The binding site on the TfoX N-terminal domain-containing protein from Opitutaceae posed a problem of mixed chemistry. Its strands and loops presented methionines and aromatic rings alongside charged side chains of both signs, so a binder had to cover nonpolar surface while leaving those charges paired or solvated.

Target sequence: MKTPKPTNRHLWLLDPLADEPTLIVRSMFVGQAVYLDGRMVLYLADRAEPWRGVCVPMERDQHPALIAELPALAPHPELPKWLYLPESADTFERDAEWLVSRIQARDSRIGITPTPKKPKRHNPLEQNAGL

Starting design, a minibinder of 76 residues: SQEELEKYFVDKLNEPGGENAFKVLFDGVEALKDLEELKELYKILKEVIKEIKSDIKREFLAAIISIIKRKIKANQ

This is the structural model for those sequences.
Amino acid sequence: MKTPKPTNRHLWLLDPLADEPTLIVRSMFVGQAVYLDGRMVLYLADRAEPWRGVCVPMERDQHPALIAELPALAPHPELPKWLYLPESADTFERDAEWLVSRIQARDSRIGITPTPKKPKRHNPLEQNAGL
Amino acid sequence: SQEELEKYFVDKLNEPGGENAFKVLFDGVEALKDLEELKELYKILKEVIKEIKSDIKREFLAAIISIIKRKIKANQ
Repeated sequence: MKTPKPTNRHLWLLDPLADEPTLIVRSMFVGQAVYLDGRMVLYLADRAEPWRGVCVPMERDQHPALIAELPALAPHPELPKWLYLPESADTFERDAEWLVSRIQARDSRIGITPTPKKPKRHNPLEQNAGL
Repeated sequence: SQEELEKYFVDKLNEPGGENAFKVLFDGVEALKDLEELKELYKILKEVIKEIKSDIKREFLAAIISIIKRKIKANQ
């Protein structure tokens, strides 16, 4: 029996999203960035603390509302713009599943739109010379 | 030189699909123990972050810089 690929130990959390046609999961930094409807809605990390758990990309002004519903969330120690749920939290699985249910429901407090990259590069000047 | 390294990192981290470079940098920073090398890298990355175009990439680079700062403080 082959050992599992070196994959993120938290990927099972995405099972409820498996049928979403806009779900994209990409390796990024030290974890897996999860996109739904073109928004980054979750970041899964399985390194050492504080990169072992679930990060919630979001705007700072949404922190109080989300923390009020899930008090185990706190600003990430290294990336405080995002909220963090450490795997070591006593209720990690229940709280992470709650976050995924909010994401599935398109909770507007969760997620950020990636900044667009520079427009695709043109070959040596695509001139508008009436061609 | 420091300017050459800054330009290297700016180019490398801004590349389309440069996400693996962030992982390599994180792993390097995690393994780096030499205080003077940490201080040098800190100075370099503080300049590099000013030139990162993507907000998400800038956030991750800020996280790497925070880790370096923590490691420097732990060794003083």

The binder met the target with two helices. From helix 2, E19, F22 and F26 lay across target M28, F29 and V30, while D27 paired with target R47. From helix 4, I56, F60, A63 and I64 touched nonpolar groups, while E59 and R70 formed salt bridges with target K81 and E78, respectively.

All structures and binding outcomes described here were computed, and none was measured. In each trial, a script made substitutions in the best design so far, called the parent, and the variant was compared with it. Substitutions always refer to the binder.

## Trial 1: E19K+D27G+F60L

In the starting design, E19 touched target M28, D27 paired with target R47, and F60 sat among target M28, F29, Y43, L79 and W82. Replacing all three was predicted to be severely damaging. The variant could not be placed reliably on the target. It had given up both an aromatic ring and a salt-bridging carboxylate, and glycine may also have loosened helix 2.

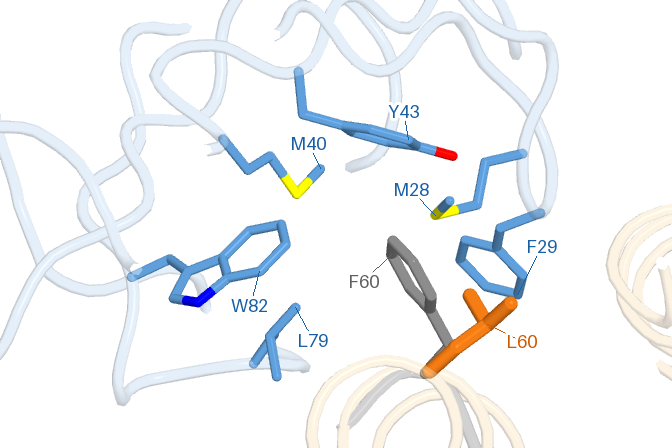
F60L overlaid on the parent's pose among target M28, F29, M40, Y43, L79 and W82, with the old side chain gray, the new one orange and target residues blue. Dashes in these pictures mark polar contacts in a single prediction; the description keeps to bonds found in a majority of the models.

## Trial 2: K23R+F60W+A63S

Binder K23 lay near the like charge of target R47, F60 occupied the nonpolar cluster, and A63 rested against target W51 and E78. This combination was computed to be highly unfavorable, and no dependable complex emerged. Tryptophan may have been too large for the space that phenylalanine filled, although serine also brought a hydroxyl to a partly nonpolar contact.

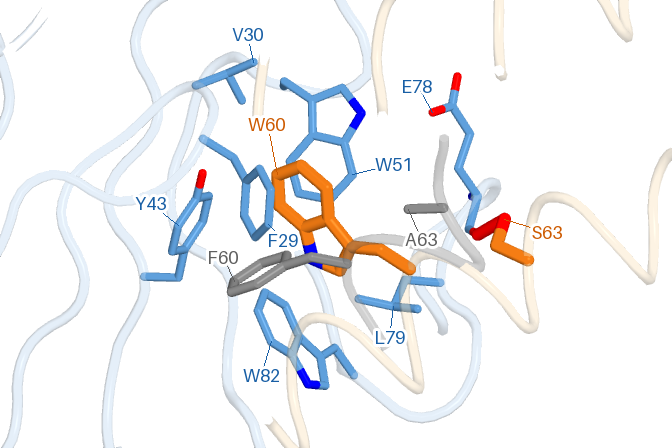
F60W+A63S with target F29, V30, Y43, W51, E78, L79 and W82.

## Trial 3: E15Q+E19K+E59A

Of these binder glutamates, E15 lay in a loop without lasting target contact, E19 touched target M28, and E59 met target L79 while pairing with K81. The substitutions were predicted to be tolerated, with no clear gain, so the parent was kept. K19 now touched target S27, A59 retained target L79, and binder I56 reached target M28, while binder S66 lost its hydrogen bond to target E78. The salt bridge to K81 appeared dispensable in this setting.

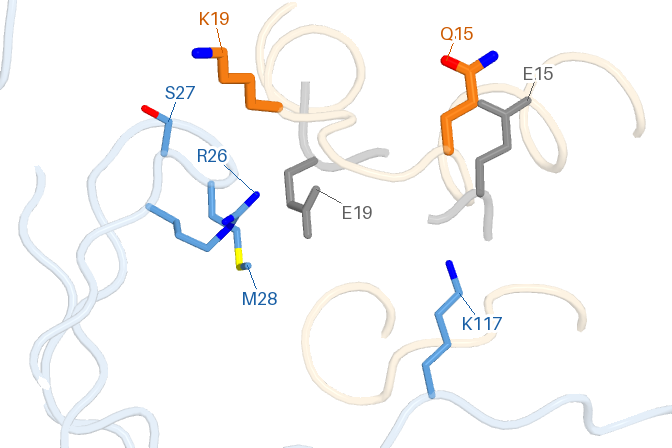
E19K+E15Q with target R26, S27, M28 and K117.

## Trial 4: G17V+F60L

Leucine again replaced F60 in the nonpolar cluster, this time alongside a substitution at G17, a loop residue with no persistent partner. The variant was predicted to bind worse, and its position on the target was uncertain. Leucine probably filled the cluster less well than a flat ring, though valine could also have strained the binder's loop.

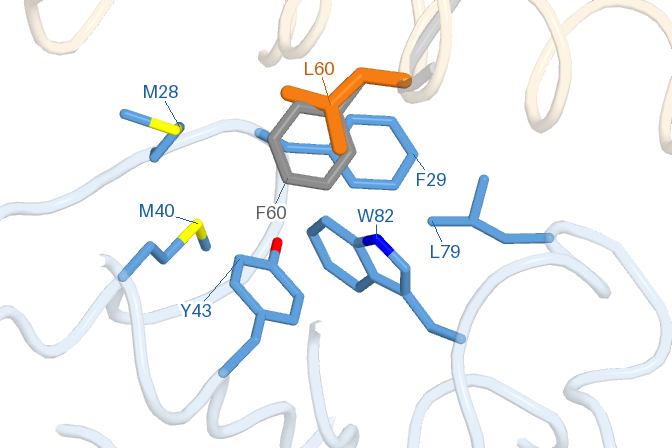
F60L overlaid on the parent's pose, with target M28, F29, M40, Y43, L79 and W82.

## Trial 5: E19F+F60Y+A63R

Larger side chains replaced E19 beside target M28, F60 within the cluster, and A63 against target W51 and E78. Together they were computed to be strongly unfavorable. Without a credible bound arrangement, the cause remained open: burying the tyrosine hydroxyl may have been costly, or arginine may have lacked room where alanine had fitted.

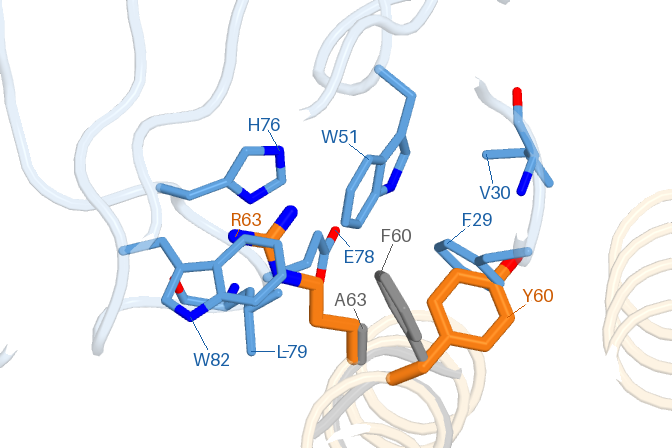
F60Y+A63R overlaid on the parent's pose, with target F29, W51, E78, L79 and W82 among the residues drawn.

## Trial 6: E19Q+F22H+I56S

Binder E19 and F22 lay against target M28 and F29, respectively, and I56 contacted target M40 and P114. This variant was predicted to bind far worse. No well-defined complex was obtained, plausibly because histidine and serine put polar groups at hydrophobic contacts on both helices at once.

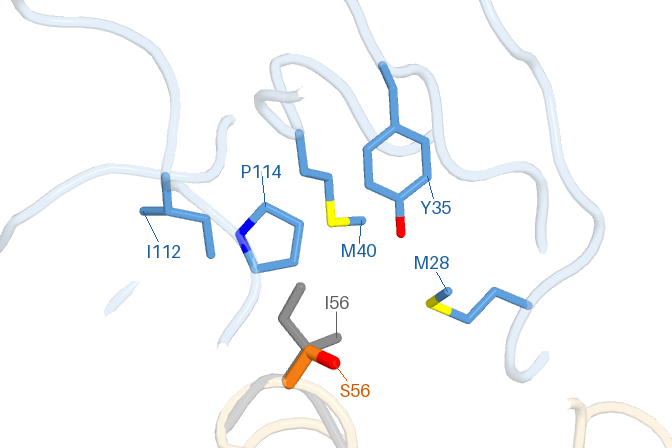
I56S overlaid on the parent's pose, with target M28, Y35, M40, I112 and P114.

## Trial 7: F22I+F60V

The binder rings F22 and F60 both touched target F29, with F60 extending into the rest of the cluster. Their replacement was predicted to be very damaging, and the binding geometry was unresolved. Valine was probably too short to span the cluster, and both new residues were β-branched, a shape that helices accommodate less readily.

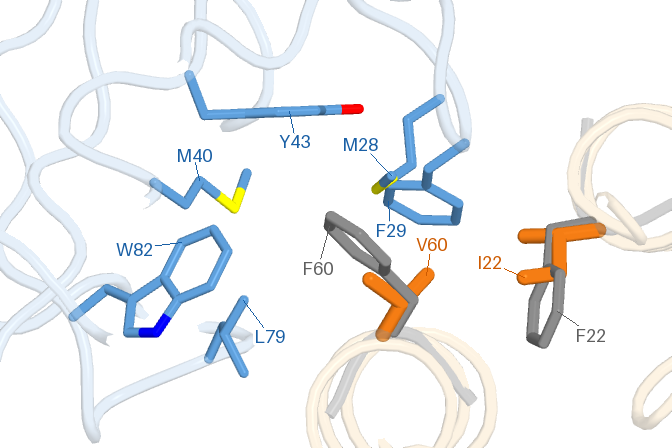
F60V+F22I overlaid on the parent's pose, with target M28, F29, M40, Y43, L79 and W82.

## Trial 8: E19W+F26W

Tryptophan replaced both E19, next to target M28, and F26, which contacted target F29, V30, R47 and W51. The pair was computed to be unfavorable. The model offered no trustworthy contacts, but two bulky indoles may have kept helix 2 from settling against the target.

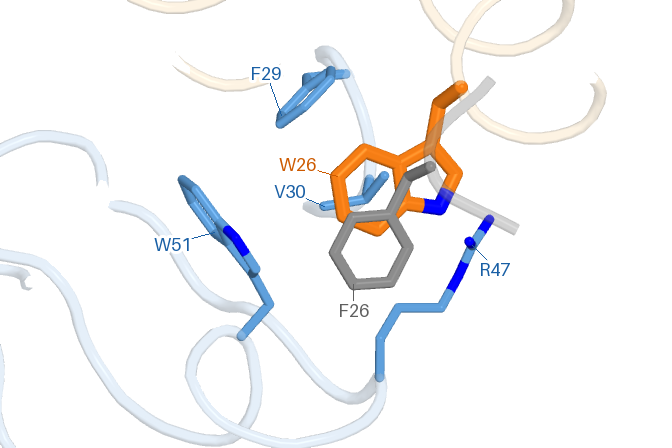
F26W with target F29, V30, R47 and W51.

## Trial 9: F22L+K53Y

Binder F22 rested on target F29, whereas the loop residue K53 had no stable partner. The variant was predicted to bind better and became the parent. L22 preserved the contact with F29, and Y53 lay against target K117 and P119, although binder S66 lost its hydrogen bond to target E78. A tyrosine ring suits the nonpolar surfaces of proline and the lysine chain, which could explain the gain, but neither substitution was tested alone.

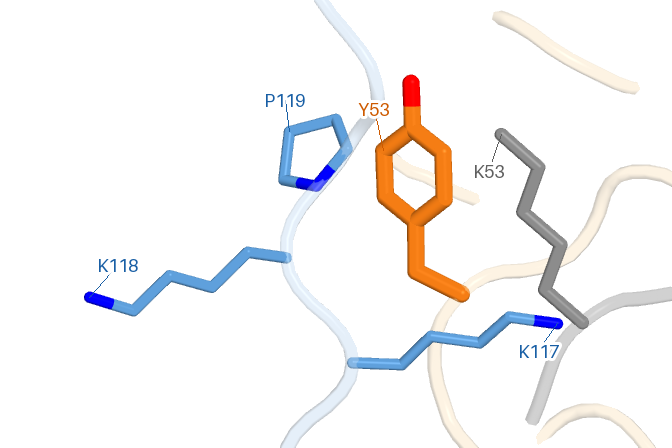
K53Y with target K117, K118 and P119.

## Trial 10: D27W+E59D+A63F

In the new parent, D27 paired with target R47, E59 met target L79 and K81, and A63 touched target E78. Changing them together was computed to be highly unfavorable, leaving no reliable placement. Loss of the pairing with R47 and crowding by phenylalanine at position 63 were both plausible causes.

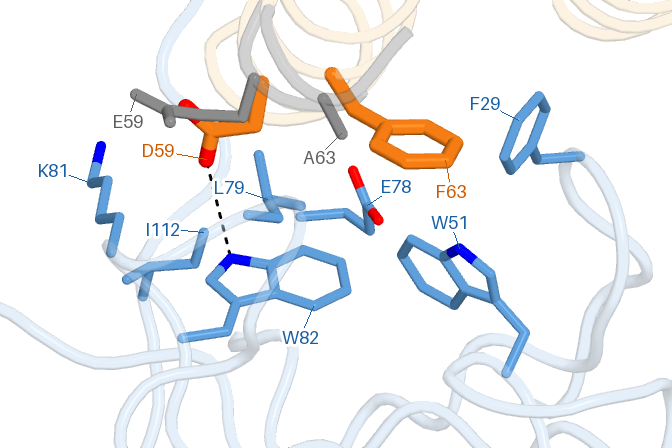
E59D+A63F with target F29, W51, E78, L79, K81, W82 and I112.

## Trial 11: K23R+F26Y+E59K

Binder K23 touched target F29 near R47, F26 covered target F29, V30 and W51, and E59 paired with target K81. The variant was predicted to bind worse. R23 behaved much as lysine had, but Y26 lost target W51, which binder F60 now touched. K59 lay against target L79 and W82, close to the positive charge of K81. That repulsion, the altered ring packing, or both probably accounted for the decline.

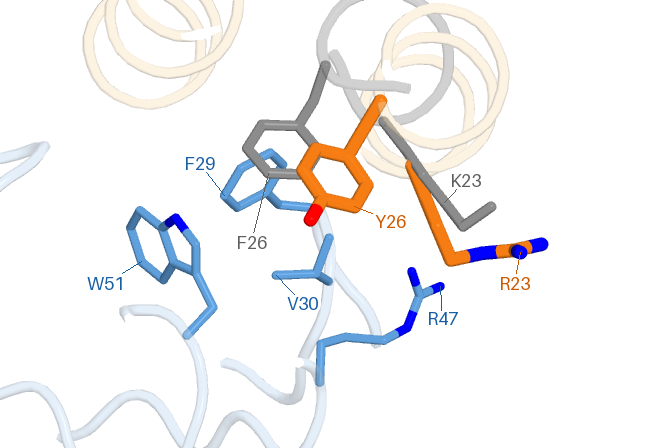
F26Y+K23R with target F29, V30, R47 and W51.

## Trial 12: D27T

This trial changed only D27, the salt-bridge partner of target R47. The substitution was predicted to be damaging. T27 found no lasting contact, the binder shifted, and its Y53 parted from target P119. The charge pair therefore seemed to help orient the binder, and its removal may also have contributed in trials 1 and 10.

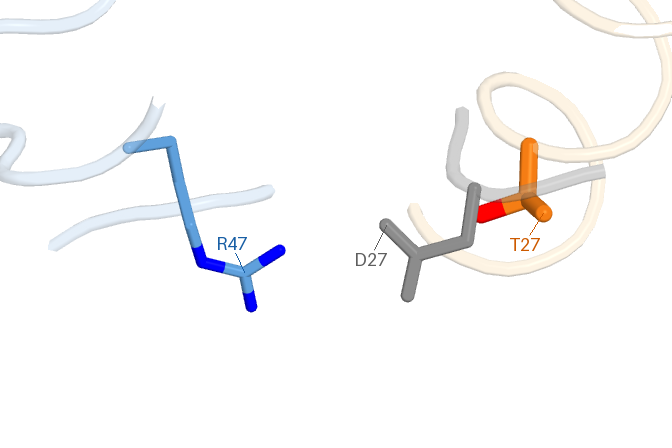
D27T with target R47.

## Trial 13: I67L

On helix 4, I67 leaned against target E78. Its isomer leucine was predicted to be tolerated, without an advantage, and was not carried forward. L67 only grazed E78, and binder E59 lost its packing against target K81. The exact shape of residue 67 appeared to matter little between these similar side chains.

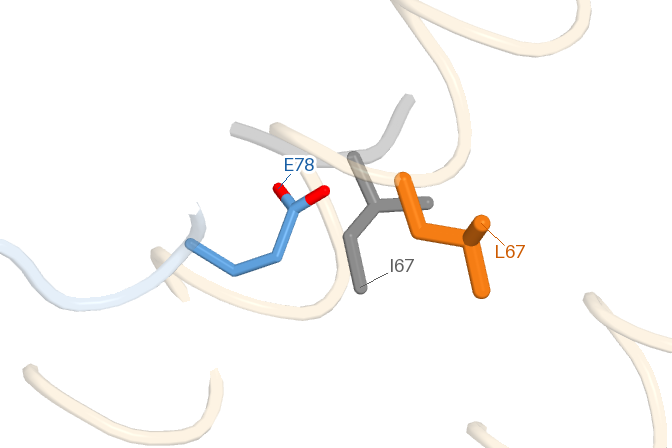
I67L with target E78.

## Trial 14: D55E+I64Y+R70Q

Along helix 4, D55 brushed target T115, I64 contacted target F29, and R70 paired with target E78. The resulting design was predicted to bind much worse, and its orientation could not be established. Tyrosine may have crowded F29, while glutamine could not supply the charge that had complemented E78.

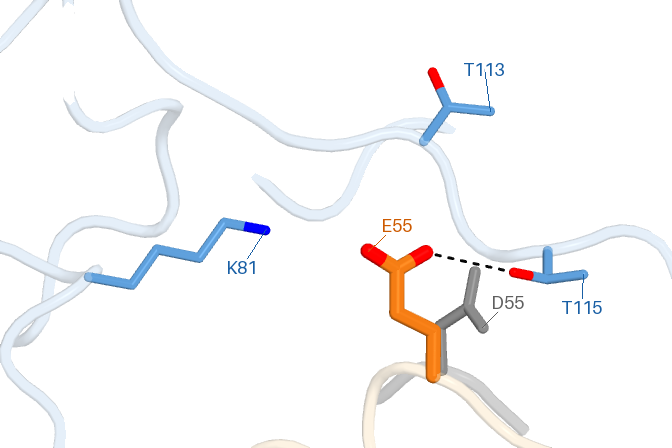
D55E with target K81, T113 and T115.

## Trial 15: E59Q

Binder E59, which touched target L79 and formed the salt bridge with K81, was exchanged for its uncharged amide. The effect was computed to be about neutral, and the parent stood. Q59 formed a hydrogen bond with target W82, which may have offset the lost pairing. As in trial 3, a negative charge seemed unnecessary here.

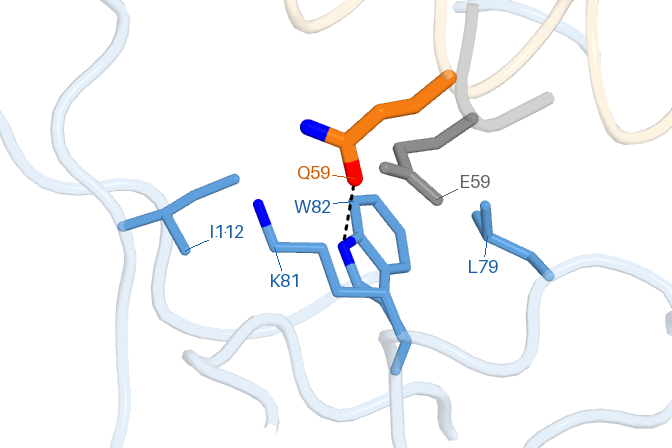
E59Q with target L79, K81, W82 and I112.

## Trial 16: I56K+R58K

Binder I56 sat against target M40 and P114, and R58 lay near the like charge of target K117. Lysine at both positions was predicted to be severely damaging. No convincing complex remained. Since R58K conserved charge, the likelier cause was the charge introduced on a nonpolar patch at position 56, consistent with the serine variant in trial 6.

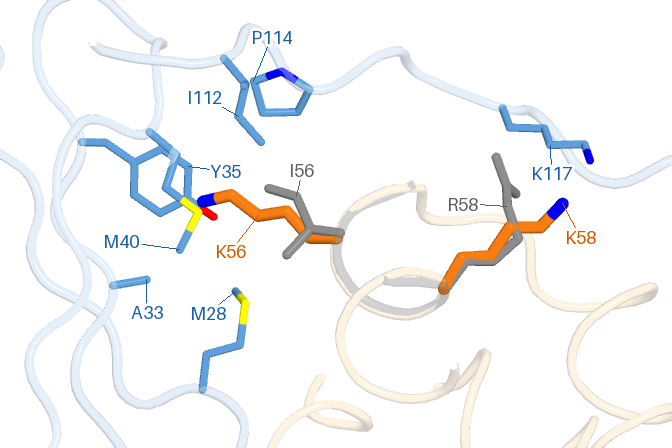
I56K+R58K overlaid on the parent's pose, with target residues including M28, M40, I112, P114 and K117.

## Trial 17: D34N

D34 lay in a binder loop and had no sustained contact with the target. Its conversion to asparagine was predicted to be advantageous, and the variant became the parent. N34 also lacked a partner, but elsewhere binder Y53 gained a backbone-to-backbone hydrogen bond with target K117, D55 met target P114, and I56 reached target M28. The contacts did not explain how the substitution brought about these adjustments.

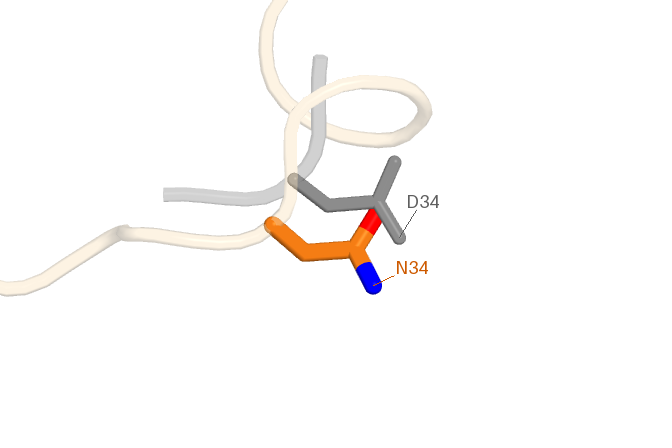
D34N, with no target residue near enough to be drawn.

## Trial 18: I56V+A62G+A74E

In this parent, I56 touched target M28, M40, I112 and P114, while A62 and A74, also on helix 4, had no regular partners. The combination was computed to be strongly favorable and was retained. V56 kept all of those contacts except I112, G62 lightly brushed target E78, and E74 remained unengaged. Binder A63 and S66 gained packing against target L79 and E78, respectively. Smaller residues at 56 and 62 may have let the helix sit closer, although no single substitution could be credited.

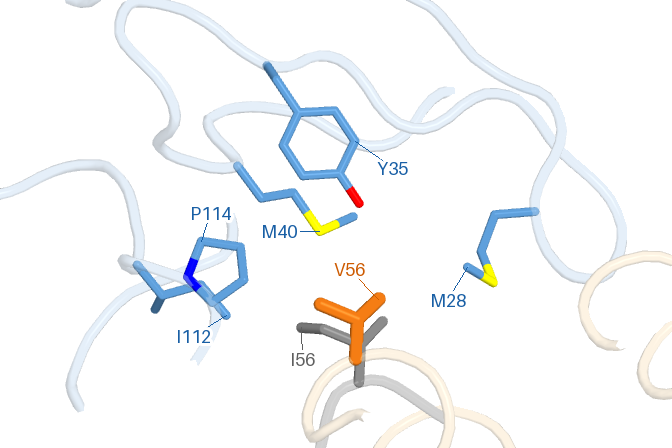
I56V with target M28, Y35, M40, I112 and P114.

## The resulting interface

The best design came from trial 18 and carried F22L+D34N+K53Y+I56V+A62G+A74E. It was predicted, with a confidently modelled interface, to bind far better than the starting design.

Final sequence: SQEELEKYFVDKLNEPGGENALKVLFDGVEALKNLEELKELYKILKEVIKEIYSDVKREFLGAIISIIKRKIKENQ

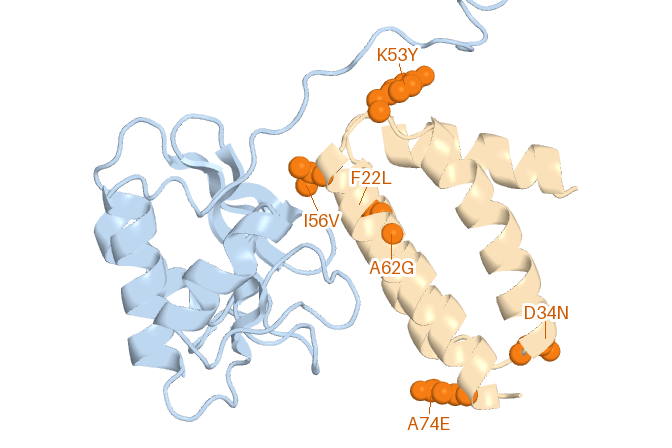
The whole final complex, with the target pale blue, the binder pale orange and side chains that differ from the start shown as orange spheres.

The predictions favored a closely fitted nonpolar core, with binder F60 among the target's methionines and aromatic rings, F26 over target F29, V30 and W51, and L22 and I64 against F29. Valine or isoleucine suited position 56 beside target M40 and P114, and alanine suited position 63. Every variant that replaced F26 or F60, enlarged A63 or I64, or made position 56 polar was predicted to bind worse, though each carried other substitutions too. Y53 and N34 arrived with predicted gains, but neither was among the final contacts.

Around that core, the predictions favored an acidic residue at 27 opposite target R47, the charge pair best supported by a single substitution. Binder S66, I67 and R70 engaged target E78, with leucine also acceptable at 67, and D55 hydrogen-bonded to the backbone of target T115. Position 59 accepted glutamate, glutamine or alanine. The features to avoid appeared to be a positive charge facing target K81, an unpaired target R47, and added bulk or polarity within the nonpolar core.